Q: The target is putative ComF operon protein 2 from Aneurinibacillus.

Target sequence: MKMVNVLEEIAWEVLNEHWDHLDLLCKCEQCKGDVYALMMNALPPRYVTTDAGRVFIKVEFMNEQSLTNVLCQLAKAAEIVAVKPSHPLPNPDLPTVVE

Starting minibinder: SEEELSPEEIERLWRKFAPPMLKLLMAIIRRKRAAAADDDDDIEDIEITDDDLREIFRQLAEENGPEFREFWEAFMRRRRAQ

Predicted complex (target, then binder):
């Protein structure tokens, strides 16, 4: 059995859908990971232990308000990373672990 | 009376309008950060208000017309129901 936070899947899908057209100077994996982590920290978690629970939460999220809130958190996270990147810009991609 | 959009239509409109909305959201955040320029306030403290969202949606409605208006009206209906 594993417990998952459904917001991980939702935030990851939204981030990947929009990542290529975000107006950021650096699109490296570290910056993408930083944006993702900030989104996750700003979204209330929804833990489930079953596939049925996962589907229920994703269906619950299929509304304009919930999706717009995720987009707001993506926008805030992207601006934070643009202003305070974890590495100097422009920079070769370095493996960095956010802990 | 409700002009209810199906979940499939909500998803389609979301995918169509999310990119320009995201660009405007980032511009608003950037503007609010500059307005607080006495200090380097954390961006995490910046709030996206209902008024900010109304302004974004108004701009997108002017540029995109009735299809975006349907999306916006569905959004406002849900916020009032909270």

A: All structures and binding effects here are computed predictions, not experimental measurements.

Q: The first step gives the binder alanine in place of Leu22, glutamine in place of Glu44 and glutamate in place of Phe71. What happens?

A: Binder Leu22, in helix 1, touches target His18, Leu22, Leu71, Leu74 and Ala75. Loop residue Glu44 meets target Lys76 and Ile80, and Phe71, in helix 3, meets target Glu64. The modelled interaction gets weaker, so the starting design remains the baseline. The pose shifts, alanine reaches only target His18 and Leu71, and the new glutamate has no steady partner, while glutamine preserves the loop contacts. Lost hydrophobic packing may contribute.

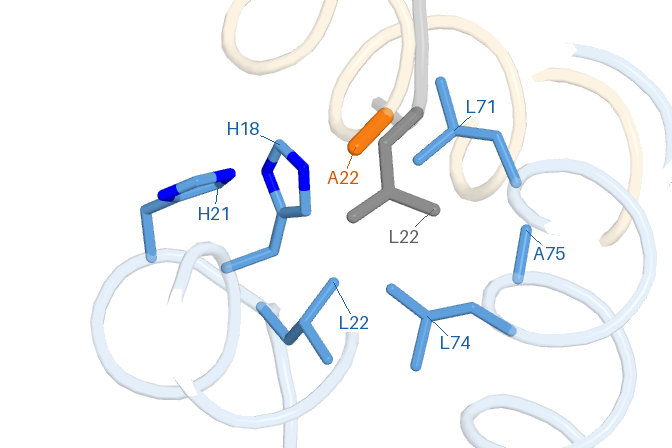
Alanine (orange) in place of binder Leu22 (gray), with target residues including His18, Leu71 and Leu74 in blue. Each close-up shows one of several predicted models, with close polar atoms joined by dashes; the text goes by what most predictions agree on, which may be fewer bonds.

Q: What about glutamate in place of Leu22, lysine in place of Asp42 and tyrosine in place of Arg79?

A: Binder Leu22 fills that largely hydrophobic patch, Asp42 has no steady partner, and Arg79 grazes target Gln65. The modelled interaction gets much weaker, and the binder cannot be placed reliably. Burying a charge among leucines is a plausible cause, though it is not isolated.

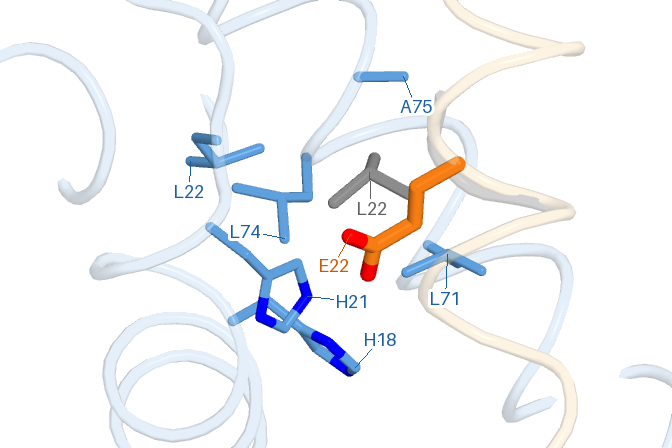
Glutamate in place of binder Leu22, overlaid on the earlier pose near target His18, Leu22 and Leu74.

Q: And tyrosine in place of Trp14, methionine in place of Glu44 and leucine in place of Phe75?

A: Trp14, in helix 1, lies against target Leu67, Thr68 and Leu71; Glu44 against target Lys76 and Ile80; and Phe75, in helix 3, against target Glu64, Gln65 and Thr68. The modelled interaction holds about level, so the baseline stays. Tyrosine loses target Thr68, methionine keeps the loop contacts, and leucine meets target Asn63, Glu64 and Leu67. Opposing effects could be cancelling.

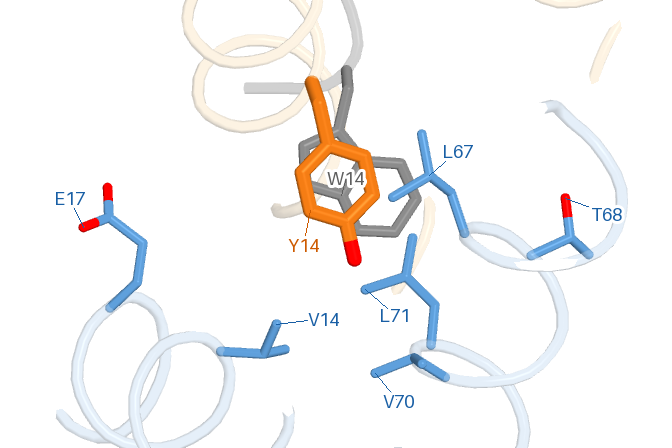
Tyrosine in place of binder Trp14, near target Leu67, Thr68 and Leu71.

Q: What does tyrosine in place of Asn64 do?

A: Binder Asn64, in helix 2, makes no lasting target contact. The modelled interaction is essentially unchanged. Tyrosine finds no partner either, which probably explains it.

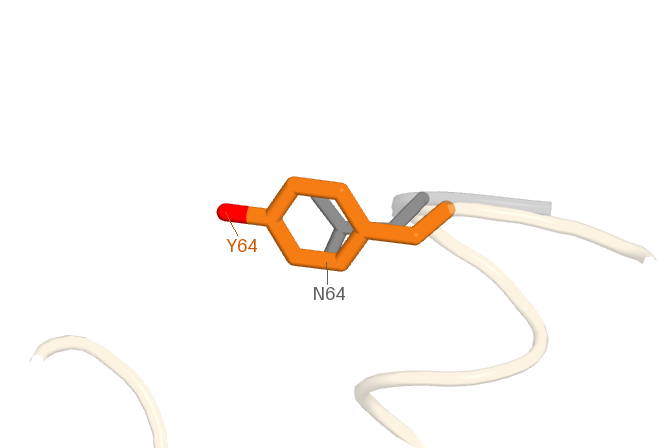
Tyrosine in place of binder Asn64, with no target residue close enough to draw.

Q: And aspartate in place of Pro20?

A: Pro20, in helix 1, also lacks a steady partner. Little changes in the modelled interaction. Aspartate likewise appears to lie outside the interface.

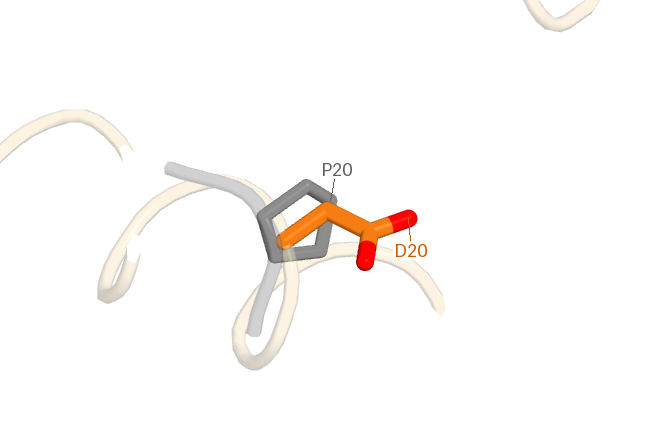
Aspartate in place of binder Pro20, with no target residue nearby.

Q: How does glutamine in place of Ile29 fare?

A: Ile29, in helix 1, rests on target Ala75, Lys76 and Glu79. The modelled interaction stays about the same. Glutamine hydrogen-bonds to the backbone of target Lys76 but leaves Ala75, and binder Ile46 loses its bond to that lysine, suggesting an even trade.

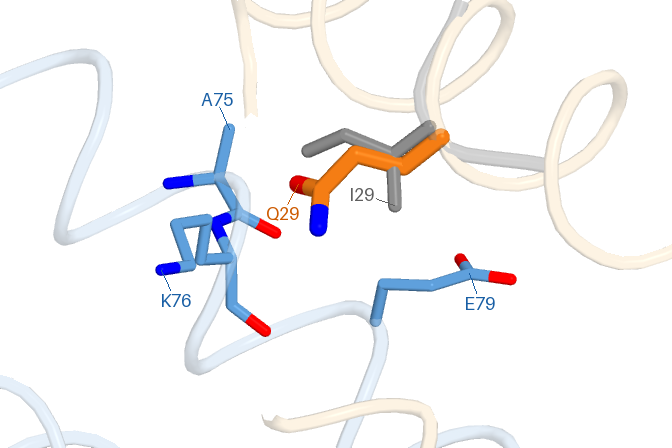
Glutamine in place of binder Ile29, beside target Ala75, Lys76 and Glu79.

Q: What follows from tyrosine in place of Arg78?

A: Arg78, in helix 3, touches target Asn63 and forms a salt bridge with target Glu64. This step weakens the modelled interaction. Tyrosine holds no steady contact, and nearby packing loosens, so losing arginine's charge and reach probably matters.

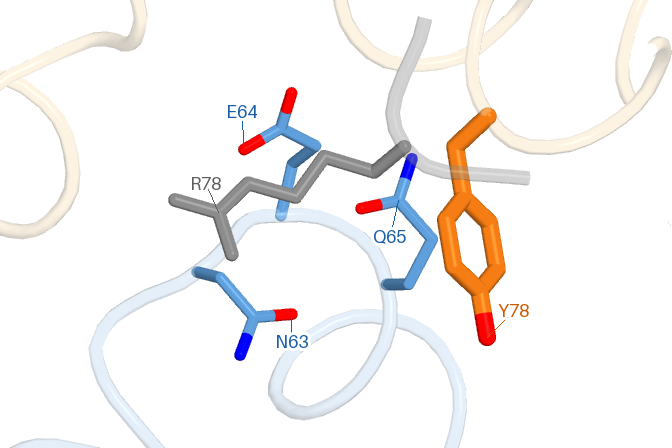
Tyrosine in place of binder Arg78, near target Asn63, Glu64 and Gln65.

Q: What about phenylalanine in place of Ala18, methionine in place of Leu25 and methionine in place of Glu44?

A: In helix 1, Ala18 touches target Leu71, and Leu25 touches target Leu71, Cys72 and Ala75. Glu44 meets target Lys76 and Ile80. The modelled interaction comes out weaker. Phenylalanine adds target Val14 and His18, Met25 loses target Ala75, and Met44 keeps the loop contacts. Helix 3 sheds packing, perhaps because the added bulk changes how the binder sits.

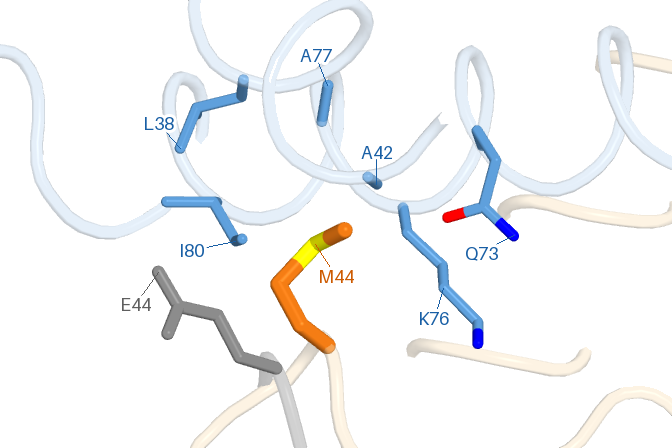
Methionine in place of binder Glu44, near target Lys76 and Ile80.

Q: And isoleucine in place of Leu53?

A: Leu53, in helix 2, only brushes target Thr68 and Cys72. The modelled interaction hardly moves. Isoleucine settles against target Thr68 as binder Phe75 leaves it, apparently exchanging one contact for another.

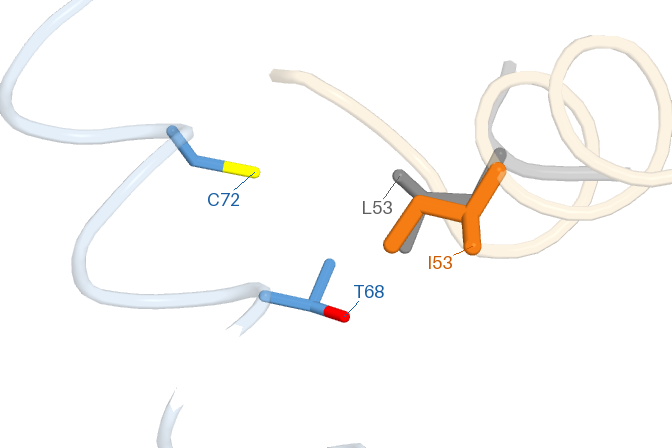
Isoleucine in place of binder Leu53, beside target Thr68 and Cys72.

Q: What does leucine in place of Phe75 do alone?

A: Phe75 lies against target Glu64, Gln65 and Thr68. The modelled interaction gets stronger, and this becomes the baseline. Leucine contacts target Asn63, Glu64 and Leu67, with a backbone-to-backbone hydrogen bond to Glu64. Binder Trp72 and Met76 now reach that glutamate, while binder Phe71 and Ala74 leave it and Arg78 loses its salt bridge. The smaller side chain seems to let helix 3 reseat.

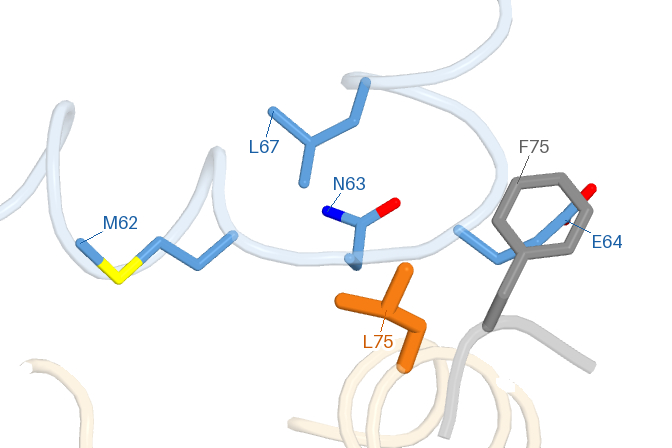
Leucine in place of binder Phe75, with the old binder overlaid on the new pose, near target Asn63, Glu64 and Leu67.

Q: How about tyrosine in place of Glu44, tyrosine in place of Trp72 and histidine in place of Leu75?

A: Glu44 meets target Lys76 and Ile80, Trp72 target Glu64, and Leu75 target Asn63, Glu64 and Leu67. Together the substitutions weaken the modelled interaction. Tyr44 keeps the loop contacts, but Tyr72 only skims target Glu64, and histidine loses target Leu67 and the backbone bond. A poorer fit for helix 3 is the likely reason.

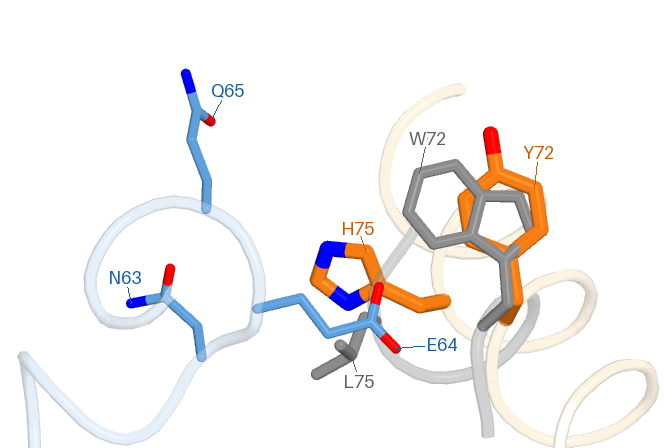
Histidine in place of binder Leu75 and tyrosine in place of Trp72, with the old binder overlaid on the new pose, near target Asn63, Glu64 and Gln65.

Q: And leucine in place of Trp14?

A: Trp14 now rests on target Leu67 and Leu71. The modelled interaction becomes far weaker. Leucine touches the same residues, yet binder Trp72 loses target Glu64, and Leu75 loses its backbone bond and target Leu67. A large aromatic ring may help hold helix 3 in position, consistent with tyrosine being tolerated earlier.

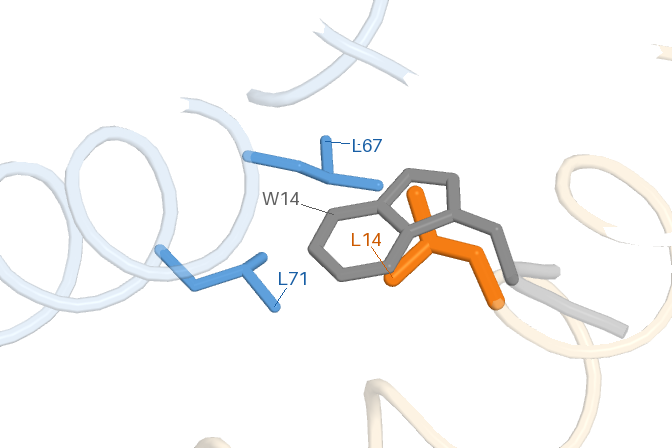
Leucine in place of binder Trp14, beside target Leu67 and Leu71.

Q: What comes of tyrosine in place of Arg30, proline in place of Arg33 and serine in place of Arg78?

A: In helix 1, Arg30 forms salt bridges with target Asp23 and Glu79, and Arg33 touches target Val83. Arg78 hydrogen-bonds to the target backbone at Val59 and Met62. The result is a much weaker modelled interaction, with no dependable pose. Lost charge pairing, lost hydrogen bonds and a proline within a helix could each contribute.

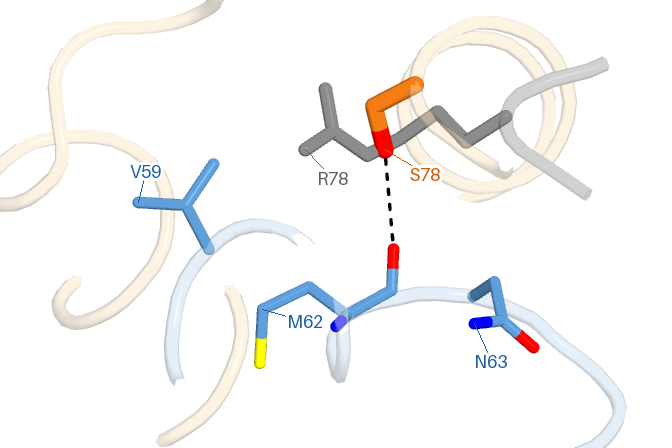
Serine in place of binder Arg78, with target Val59, Met62 and Asn63.

Q: What about aspartate in place of Trp14, serine in place of Trp72 and tyrosine in place of Leu75?

A: Trp14 covers target Leu67 and Leu71, Trp72 target Glu64, and Leu75 target Asn63, Glu64 and Leu67. The modelled interaction weakens. Aspartate retains only target Leu67, serine has no steady partner, and tyrosine moves to target Gln65 and Thr68. Reduced packing probably contributes, though the contacts don't explain why the drop is smaller than with Leu14 alone.

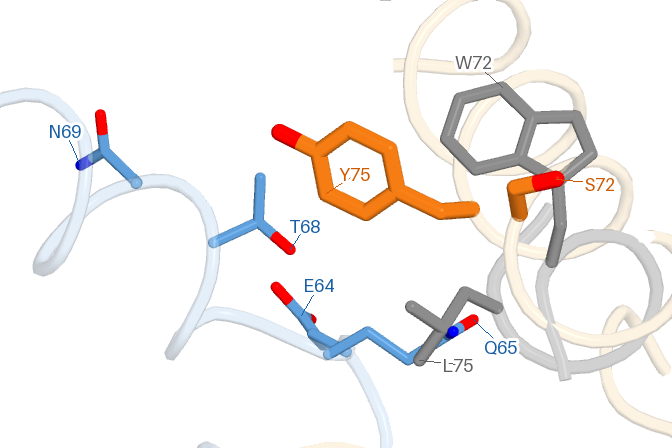
Tyrosine in place of binder Leu75 and serine in place of Trp72, with the old binder overlaid on the new pose, near target Glu64, Gln65 and Thr68.

Q: And valine in place of Ile48, arginine in place of Met76 and glutamine in place of Arg79?

A: Loop residue Ile48 touches target Cys72. In helix 3, Met76 touches target Glu64, and Arg79 grazes target Asn63 and Glu64. The modelled interaction grows stronger, and all three substitutions join the baseline. Valine keeps target Cys72, arginine forms a salt bridge with target Glu64, and glutamine touches target Asn63 and hydrogen-bonds to Gln65's side chain and backbone. These polar pairings plausibly help, though none is tested alone.

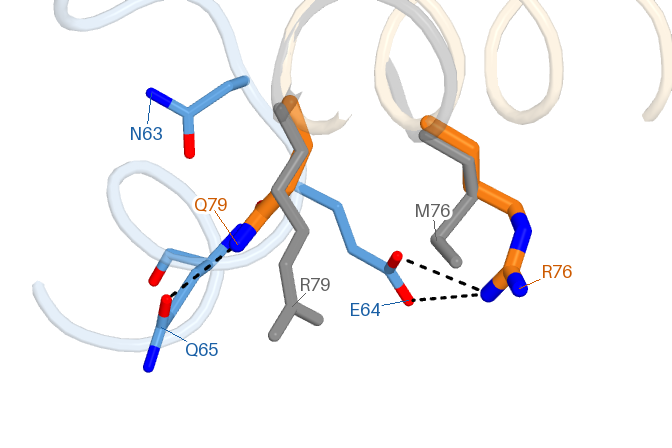
Glutamine in place of binder Arg79 and arginine in place of Met76, near target Asn63, Glu64 and Gln65.

Q: How do tyrosine in place of Trp14, valine in place of Ile29 and proline in place of Asp41 fare?

A: Trp14 touches target Leu67, Val70 and Leu71, and Ile29 touches target Ala75, Lys76 and Glu79. Loop residue Asp41 pairs with target Lys84. The modelled interaction remains comparable, and the baseline stands. Tyrosine loses target Val70 but hydrogen-bonds to Leu67's backbone, valine keeps isoleucine's partners, and proline gives up the salt bridge. Gains and losses may balance.

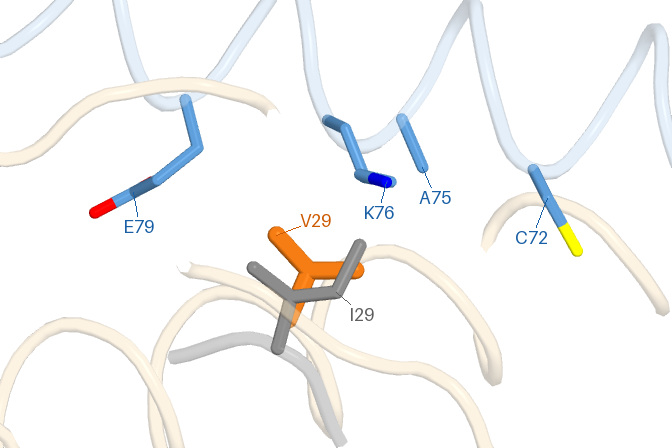
Valine in place of binder Ile29, near target Ala75, Lys76 and Glu79.

Q: What does arginine in place of Trp72 do?

A: Trp72 leans on target Glu64 and hydrogen-bonds to it. The modelled interaction is about as strong as before, so tryptophan stays. Arginine forms a salt bridge with the same glutamate, apparently an equivalent contact.

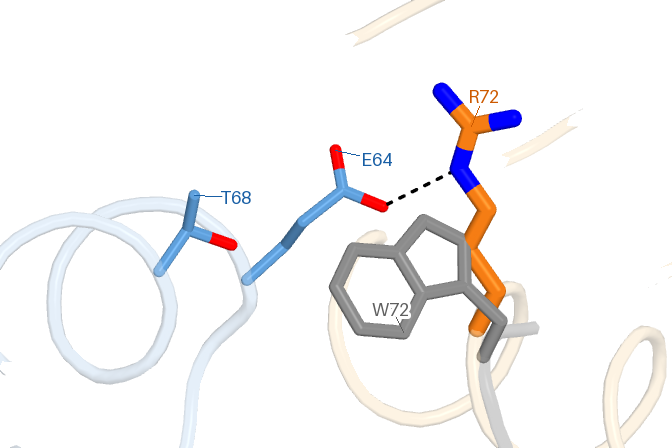
Arginine in place of binder Trp72, near target Glu64 and Thr68.

Q: Which design is best overall?

A: It carries valine in place of Ile48, leucine in place of Phe75, arginine in place of Met76 and glutamine in place of Arg79. Its modelled interaction is far stronger than the starting design's, with a confidently predicted interface.

Final sequence: SEEELSPEEIERLWRKFAPPMLKLLMAIIRRKRAAAADDDDDIEDIEVTDDDLREIFRQLAEENGPEFREFWEALRRRQRAQ

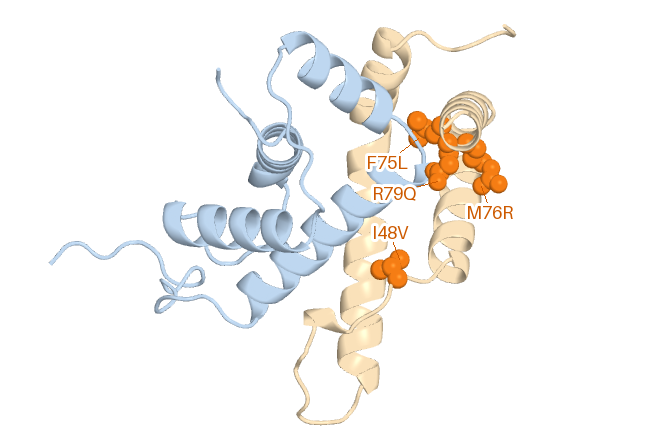
The whole final complex, with the target pale blue, the binder pale orange and side chains that differ from the start as orange spheres.

Q: What does this target want from a binder?

A: The predictions favor a hydrophobic face on helix 1 against the target helix from Leu67 to Ala78: an aromatic ring at binder position 14 and, judging from combined substitutions, alanine at 18 and leucines at 22 and 25. Beside that face, binder Arg30 and Arg33 complement the acidic patch of target Asp23 and Glu79. Binder position 44 bonds to target Lys76 through its backbone, a contact that survives varied side chains.

On helix 3, they favor leucine at 75, the only substitution that helps when tested alone, and arginine at 78. They also favor binder Arg76 and Gln79, introduced alongside Val48, facing target Glu64 and Gln65, with tryptophan or arginine at 72. Binder positions 20, 29, 53 and 64 tolerate the substitutions tried.

The predictions argue against leucine at 14 and tyrosine at 78. Less directly, they disfavor acidic residues in the hydrophobic face, other rings at 75, and giving up the helix 1 arginines for tyrosine and proline.